Designing an antibody Fv against Leptospira PurS

The site posed a problem of mixed chemistry. It was a stretch of helix and the short loop leading into it, where a few nonpolar side chains lay among serines, glutamates and a lysine. An antibody covering such a surface displaces water from polar groups as well as greasy ones, and has to accommodate both. The target was phosphoribosylformylglycinamidine synthase subunit PurS from Leptospira. All structures and outcomes described here were predicted by a model, and none was measured in an experiment.

Target sequence: MFVAKINVTLKESVLDPQGQTVLRTLHDQGKNTVTDLRVGKYIEMKIDASSQSVAEALAKEICESVLVNQVIEAYRLVVEKL

Starting antibody: VH: QVQLQESGPGLVAPSQSLSITCTVSGFSLTNYFVNWVRQPPGKGLEWLGMILTLGGTFYNSALKSRLSISKDNSKSQVFLKMNSLHTDDTARYYCARFHNDALDYWGQGTTLTVSS VL: DIVLTQSPASLSASVGETVTITCRASGNADDVLAWYQQKQGKSPQLLVYSAKNLFDGVPSRFSGSGSGTQYSLKINSLQPEDFGSYYCQHFDDMAVTFGGGTKLEIK

The two are predicted to dock like this:
């Protein structure tokens, strides 16, 4: 049994309206030392697989087909044995 | 009974395309990966690529530009396409089921000869 | 990318002898190592998976061993049906890699 830990963020070249809104709010409150802010998603999924290599292959497939819009998003994937 | 069976054209001219069908029974393509492997006459085994349960594909990097693997889960079929054939592509082509980091069941293979 | 090197490339032996074939990986294979037998004109057949586990129906005279970068297939008391070619295989980074093979011939 494995767990896939996935961070999904907008690509740096893509405008992040939620991040921009939060950043503006911080600046309105005087927190001007915060120069950038981006918001993403964190996903955990448990995978019943025969090995680490199989779990990684399945997790990557799921990320790229279901969880991540690769046109506008990037992801980081870590698979750990439970 | 787990079974895989390849079906292909046998003889193809250089520069043409290869299409081979692997028909499986005794298991579901939604539960197992399937791999393509070839063997030139008198030579060793060369992995070509695999297709995963959701249809994702991975290929031998040396051949990736010429290969395409797809499947039809409802027909229990996996397809191999290879473009721009050379005489070096003459080989026996196998499909095999992936389980436990190994290829546990293989088809009988189908021979492709690339000759003018 | 891990490269597998099998030795010897060919081997002659008599029925009843015990033989060992080796597979060296260019990096740690982490016991992800399978062995196949291929008789002349036939498809490969799985013998061993995960370095040491016999596949269903494989005679107990076959055994796998090793760890890290060094793996072996041992065949005790060779039978006439054991002559043919043997391949090791690794899976990592979404790629399957085969060794170059060992041809086992009757002496």
């Amino acid at each position: 049994m494995f767990v896939a830990k996935i961070n999904v963020t907008l690509k740096e070249s893509v405008l992040d309206p939620q991040g921009q809104t939060v950043l503006r709010t911080l600046h309105d409150q005087g927190k001007n030392t915060v120069t950038d802010l981006r918001v993403g998603k964190y996903i955990e999924m448990k995978i019943d697989a025969s090995s680490q290599s199989v779990a990684e292959a399945l997790a990557k497939e799921i990320c790229e087909s279901v969880l991540v819009n690769q046109v506008i998003e990037a992801y980081r994937l870590v698979v750990e044995k439970l | 009974q787990v079974q895989l069976q390849e079906s292909g054209p046998g003889l193809v001219a250089p520069s043409q395309s290869l299409s081979i069908t692997c028909t499986v029974s005794g298991f579901s393509l939604t539960n197992y990966f399937v791999n393509w492997v070839r063997q030139p006459p008198g030579k060793g085994l060369e992995w070509l690529g695999m297709i995963l349960t959701l249809g994702g594909t991975f290929y031998n990097s040396a051949l990736k530009s010429r290969l395409s693997i797809s499947k039809d889960n409802s027909k229990s079929q996996v397809f191999l396409k290879m473009n721009s054939l050379h005489t070096d592509d003459t080989a026996r082509y196998y499909c095999a089921r992936f389980h436990n980091d190994a290829l546990d069941y293989w088809g009988q293979g189908t021979t492709l000869t690339v000759s003018s | 990318d891990i490269v597998l090197t099998q030795s010897p490339a060919s081997l002659s032996a008599s029925v009843g002898e015990t033989v060992t074939i080796t597979c060296r990986a260019s990096g740690n294979a982490d016991d992800v190592l399978a062995w196949y037998q291929q008789k002349q004109g036939k498809s490969p057949q799985l013998l061993v998976y995960s370095a040491k586990n016999l596949f269903d129906g494989v005679p107990s005279r076959f055994s796998g061993s090793g760890s890290g970068t060094q793996y072996s297939l041992k065949i005790n008391s060779l039978q006439p049906e054991d002559f043919g070619s043997y391949y090791c295989q690794h899976f990592d980074d979404m790629a399957v890699t085969f060794g170059g093979g060992t041809k086992l011939e009757i002496k």

Residues are numbered sequentially along each chain, without a standard antibody scheme. Each round tested a mutation on the template, meaning the best design up to that point.

The first round put lysine in place of heavy-chain Leu54 in CDR-H2. The leucine lay against the target's Glu61 and hydrogen-bonded to it through the backbone. Where this mutation was made, predicted affinity slipped, and the template was kept. The variant could not be placed on the target with confidence. Although lysine might seem a natural partner for glutamate, the leucine's nonpolar contact may have been worth more than an exposed charge pair.

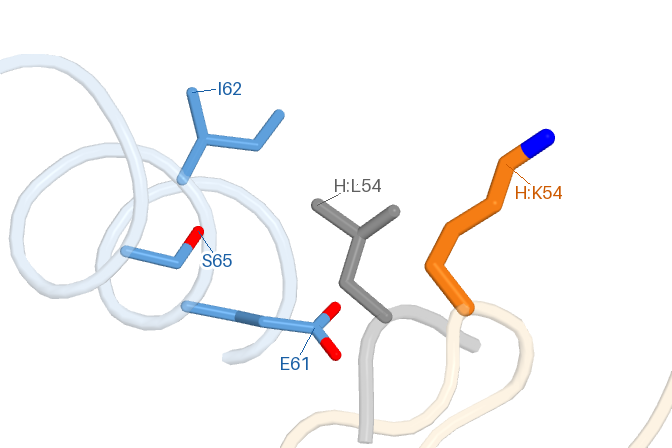
Lysine in place of heavy-chain Leu54 near the target's Glu61, Ile62 and Ser65, with the old side chain in gray, the new one in orange and target residues in blue. Throughout, dashed lines are the polar contacts of just the one model drawn; the text follows the consensus of the predictions, so the two can differ.

The next round tried glutamine in place of heavy-chain Asp101, a CDR-H3 residue hydrogen-bonded to the target's Ser51. After this mutation, the antibody was predicted to hold the target more loosely than the template did, so the aspartate stayed. No reliable binding arrangement emerged. Glutamine can also form hydrogen bonds, but it is longer and neutral, and the serine probably suited a short carboxylate better.

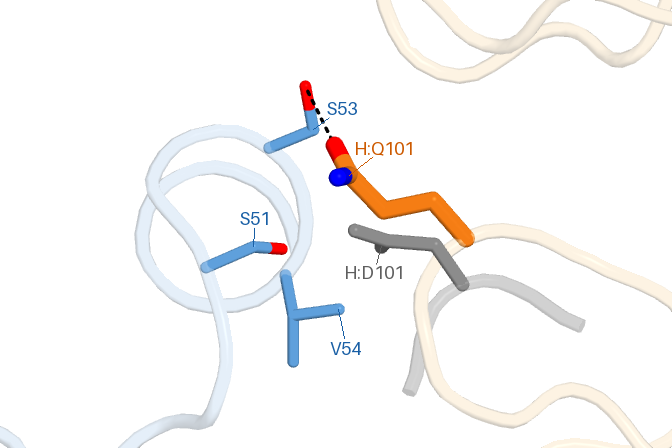
Glutamine in place of heavy-chain Asp101, with the target's Ser51, Ser53 and Val54.

Isoleucine was then tested in place of heavy-chain Leu52, which rested on the target's Ala57 and Glu61 from CDR-H2. In its presence, modelled binding appeared diminished, and the mutation was dropped. The model could not settle on a pose. Since the two residues are isomers, shape was the likely cause: isoleucine branches next to the backbone, where it may have crowded the loop.

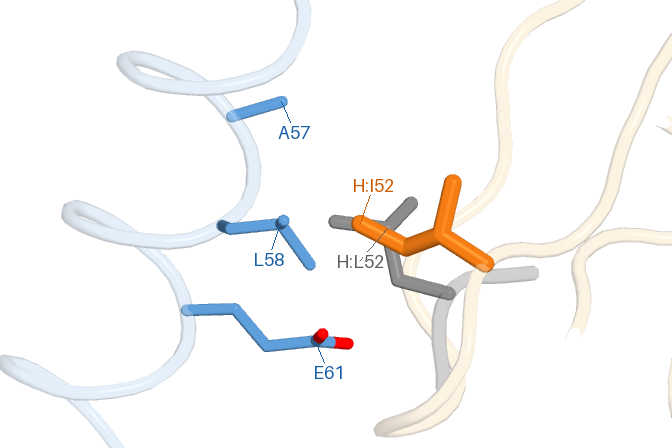
Isoleucine in place of heavy-chain Leu52, with the target's Ala57, Leu58 and Glu61.

Another round put valine in place of the same Leu52, over the same two target residues. With valine there, computed affinity fell, and leucine was retained. The pose was again uncertain. Valine shares isoleucine's early branch, so both results suggested that this position needed leucine's shape, with its bulk farther from the backbone.

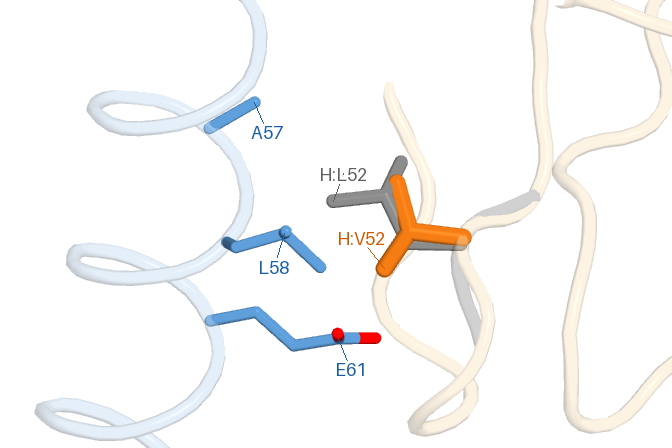
Valine in place of heavy-chain Leu52, laid onto the earlier design's pose, with the target's Ala57, Leu58 and Glu61.

Farther along CDR-H2, leucine was tried in place of heavy-chain Gly56, whose only contact was a backbone hydrogen bond to the target's Glu61. Afterward, the antibody was predicted to grip more tightly, and this variant became the template. The leucine kept the bond and lay against the target's Lys60 and Glu61. Elsewhere, heavy-chain Phe98 met the target's Val54, and heavy-chain Asp101 added a hydrogen bond to the target's Ser50. Charged residues have nonpolar stems, and covering these probably helped seat the whole interface.

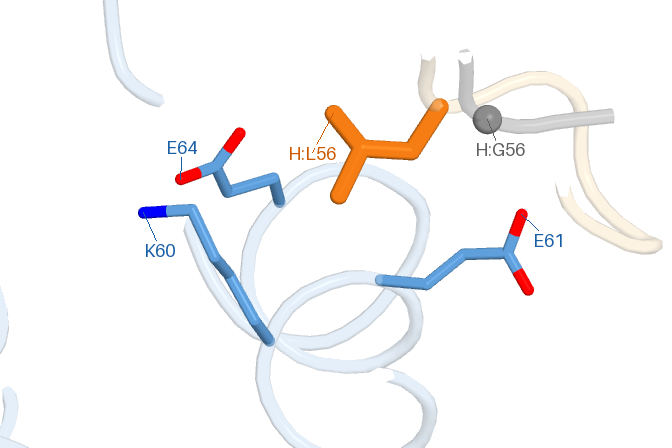
Leucine in place of heavy-chain Gly56, with the target's Lys60, Glu61 and Glu64.

In CDR-L3, proline was put in place of light-chain Phe91, whose ring contacted the target's Ser53 and Val54. Binding appeared unaffected in the prediction, and the template stood. Proline only grazed Ser53, and other contacts shifted. Heavy-chain Phe58 moved from the target's Lys60 to Ala57, and light-chain Met94 traded the target's Glu56 for Ser53. Light-chain Asp92 lost a hydrogen bond to Ser53, while light-chain Asp93 approached the like-charged Glu56. The rearrangement may have compensated for the missing ring.

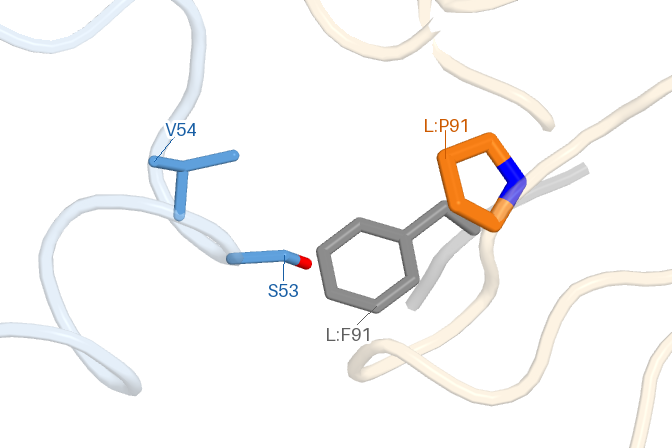
Proline in place of light-chain Phe91, with the target's Ser53 and Val54.

The following round used glycine in place of light-chain Asp92, which hydrogen-bonded to the target's Ser53 in the template. Where this mutation was made, predicted affinity climbed, and the glycine was carried forward. It made almost no contact with Ser53, but heavy-chain Phe58 gained contact with the target's Ala57. In the starting design, Asp92 had been close to the target's Glu56, so relief of charge repulsion may have outweighed the lost bond. Added loop flexibility was another possibility.

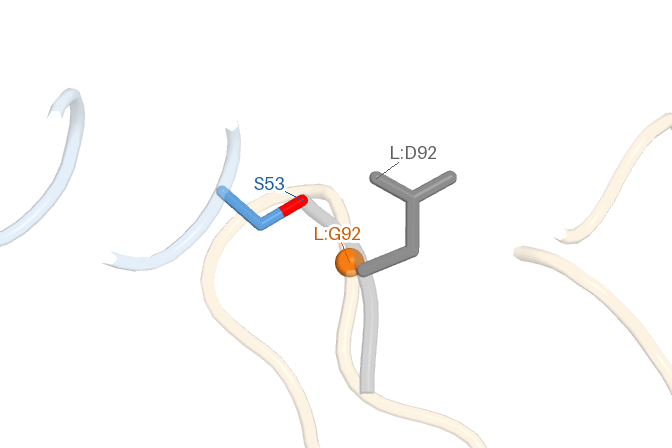
Glycine in place of light-chain Asp92, with the target's Ser53.

Serine was next tested in place of heavy-chain Gly55, another CDR-H2 residue whose backbone bonded to the target's Glu61. The resulting antibody was expected to hold on about as tightly as the template, which remained unchanged. Serine made the same bond and nothing more. A backbone contact can evidently survive the addition of a small side chain here.

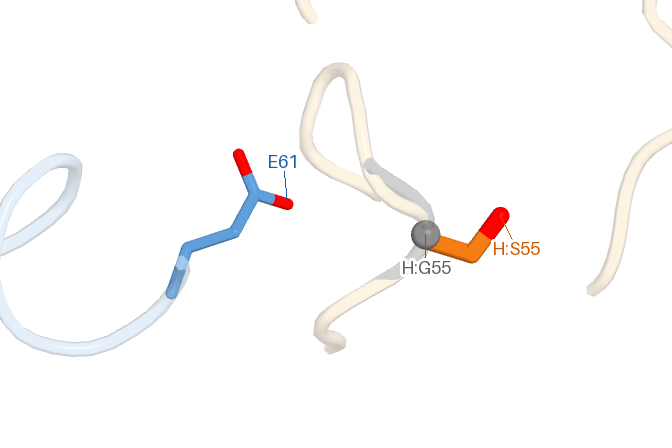
Serine in place of heavy-chain Gly55, with the target's Glu61.

Lysine was then put in place of heavy-chain Leu56, which covered the target's Lys60 and Glu61 and made a backbone bond to the latter. In the presence of lysine, predicted binding appeared diminished, so leucine stayed. The lysine preserved those contacts and even formed a salt bridge with the target's Glu64, but heavy-chain Phe58 lost touch with the target's Ala57. An exposed salt bridge often yields little, and a positive charge beside Lys60 may have carried a cost. Of glycine, leucine and lysine, only leucine seemed to provide cover without that penalty.

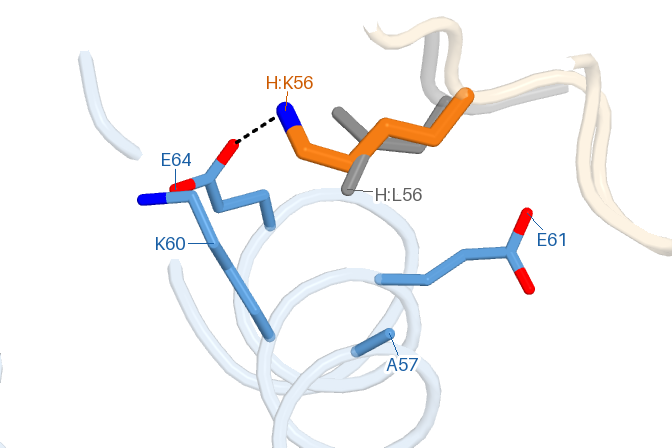
Lysine in place of heavy-chain Leu56, with the target's Ala57, Lys60, Glu61 and Glu64.

In CDR-H1, tryptophan was tried in place of heavy-chain Phe33, which leaned on the target's Leu58 in the template. With tryptophan present, computed affinity rose, and the variant became the new template. The larger ring lay on the target's Val54 and Ala57 instead, while heavy-chain Thr53 lost a backbone hydrogen bond to the target's Glu61. The broad indole probably covered this low, nonpolar part of the helix more fully.

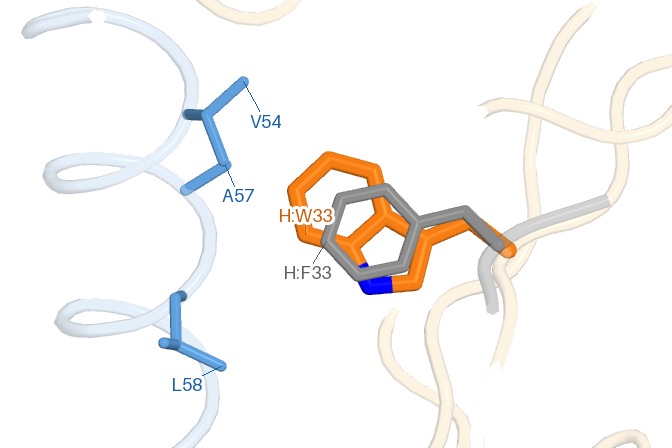
Tryptophan in place of heavy-chain Phe33, with the target's Val54, Ala57 and Leu58.

The next mutation was lysine in place of light-chain Asp93, a CDR-L3 residue that only brushed the target's Ser53. After it, the predicted hold on the target was about the same, and it was not adopted. Lysine was just as marginal a contact, which probably explained why even a charge reversal mattered so little.

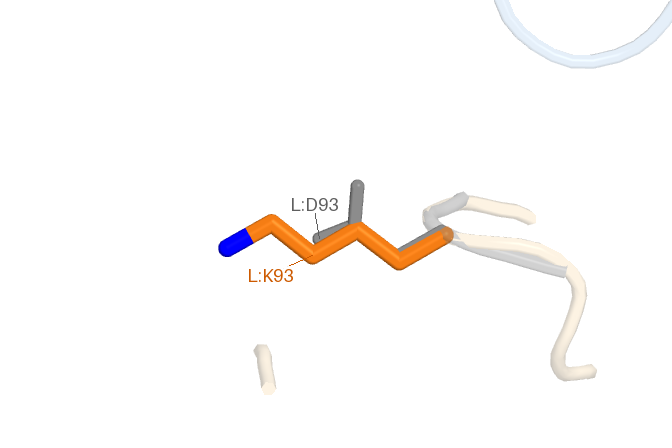
Lysine in place of light-chain Asp93, with no target residue close enough to be drawn.

Serine was then tested in place of heavy-chain Asn31, which had no consistent contact with the target from CDR-H1. Modelled binding appeared unaffected, and asparagine was retained. Serine also stayed clear of the target, so this was likely an exchange of small polar groups outside the interface.

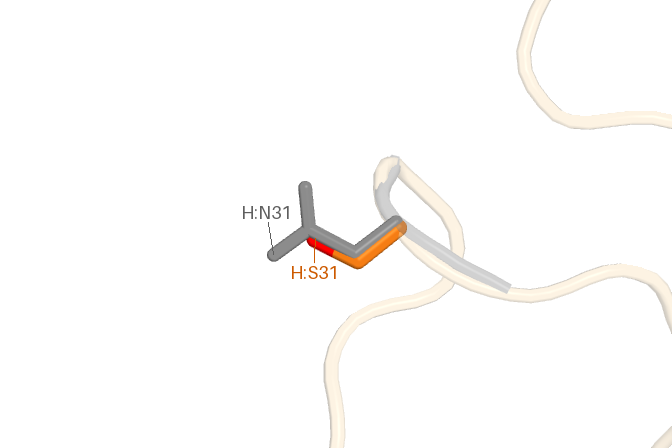
Serine in place of heavy-chain Asn31, with no target residue close enough to be drawn.

In CDR-L1, glycine was put in place of light-chain Asp31, which made no lasting contact with the target. Predicted affinity was preserved, and the template stayed as it was. Glycine made no contact either. Removing an acid apparently did little this far from the target's glutamates.

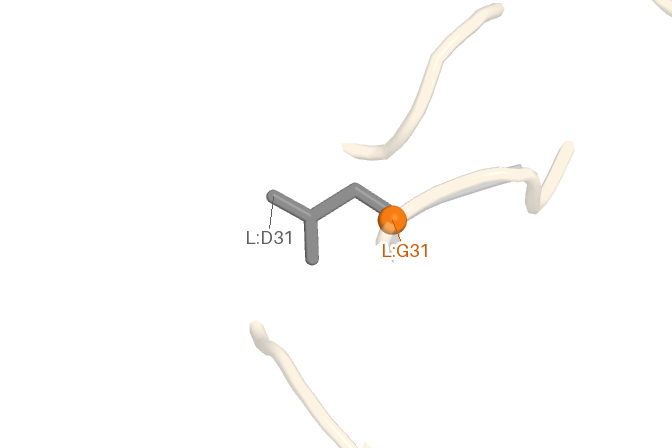
Glycine in place of light-chain Asp31, with no target residue close enough to be drawn.

Another round tried glycine in place of light-chain Met94, which stretched from CDR-L3 across the target's Glu56, Ala57 and Lys60. After this mutation, the antibody was predicted to bind about as tightly as the template, and methionine was kept. Glycine retained none of those interactions in any steady form. The contacts did not explain why their loss cost so little.

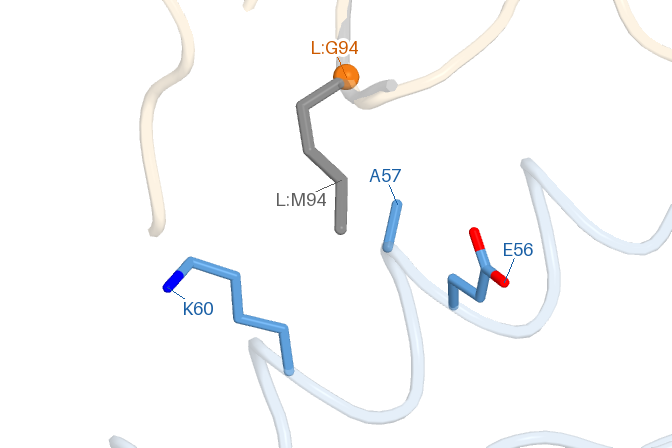
Glycine in place of light-chain Met94, with the target's Glu56, Ala57 and Lys60.

Tyrosine was then tested in place of heavy-chain Asp101, by now hydrogen-bonded to the target's Ser50 and Ser51. In its presence, predicted binding appeared greatly diminished, and the mutation was discarded. No dependable pose was found. Like glutamine, tyrosine removed the charge and lengthened the side chain, and its bulky ring probably fitted the serine loop poorly.

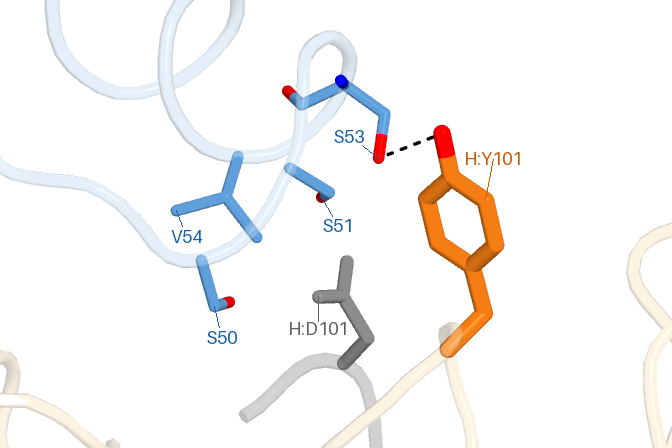
Tyrosine in place of heavy-chain Asp101, with the target's Ser50, Ser51, Ser53 and Val54.

The best design overall carried leucine in place of heavy-chain Gly56, tryptophan in place of heavy-chain Phe33 and glycine in place of light-chain Asp92. It was predicted to bind far better than the starting antibody, though its modelled interface was only moderately confident.

Final antibody: VH: QVQLQESGPGLVAPSQSLSITCTVSGFSLTNYWVNWVRQPPGKGLEWLGMILTLGLTFYNSALKSRLSISKDNSKSQVFLKMNSLHTDDTARYYCARFHNDALDYWGQGTTLTVSS VL: DIVLTQSPASLSASVGETVTITCRASGNADDVLAWYQQKQGKSPQLLVYSAKNLFDGVPSRFSGSGSGTQYSLKINSLQPEDFGSYYCQHFGDMAVTFGGGTKLEIK

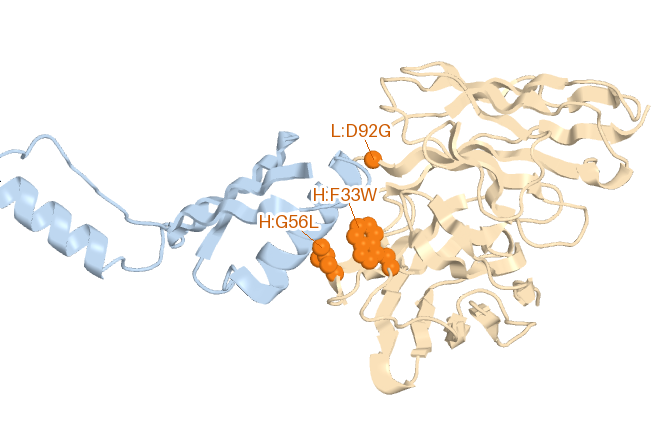
The whole final complex, with the target in pale blue, the antibody in pale orange and the side chains that differ from the start as orange spheres.

The predictions favored an interface carried mainly by the heavy chain. Around the target's Glu61, they favored backbone hydrogen bonds from heavy-chain residues 54 to 56, with leucines at heavy-chain 52, 54 and 56 covering the helix and a small residue at 55. The target's Val54 and Ala57 suited aromatic cover, with tryptophan preferred at heavy-chain 33 and the untested heavy-chain Phe58 and Phe98 alongside. The target's Ser50 and Ser51 called for a short, acidic partner at heavy-chain 101. The light chain was more forgiving, tolerating the loss of Phe91 or Met94 and doing better with glycine than aspartate at 92. The predictions argued against early-branching side chains at heavy-chain 52, longer neutral ones at heavy-chain 101, and lysine at heavy-chain 54 or 56, however inviting the nearby glutamates looked.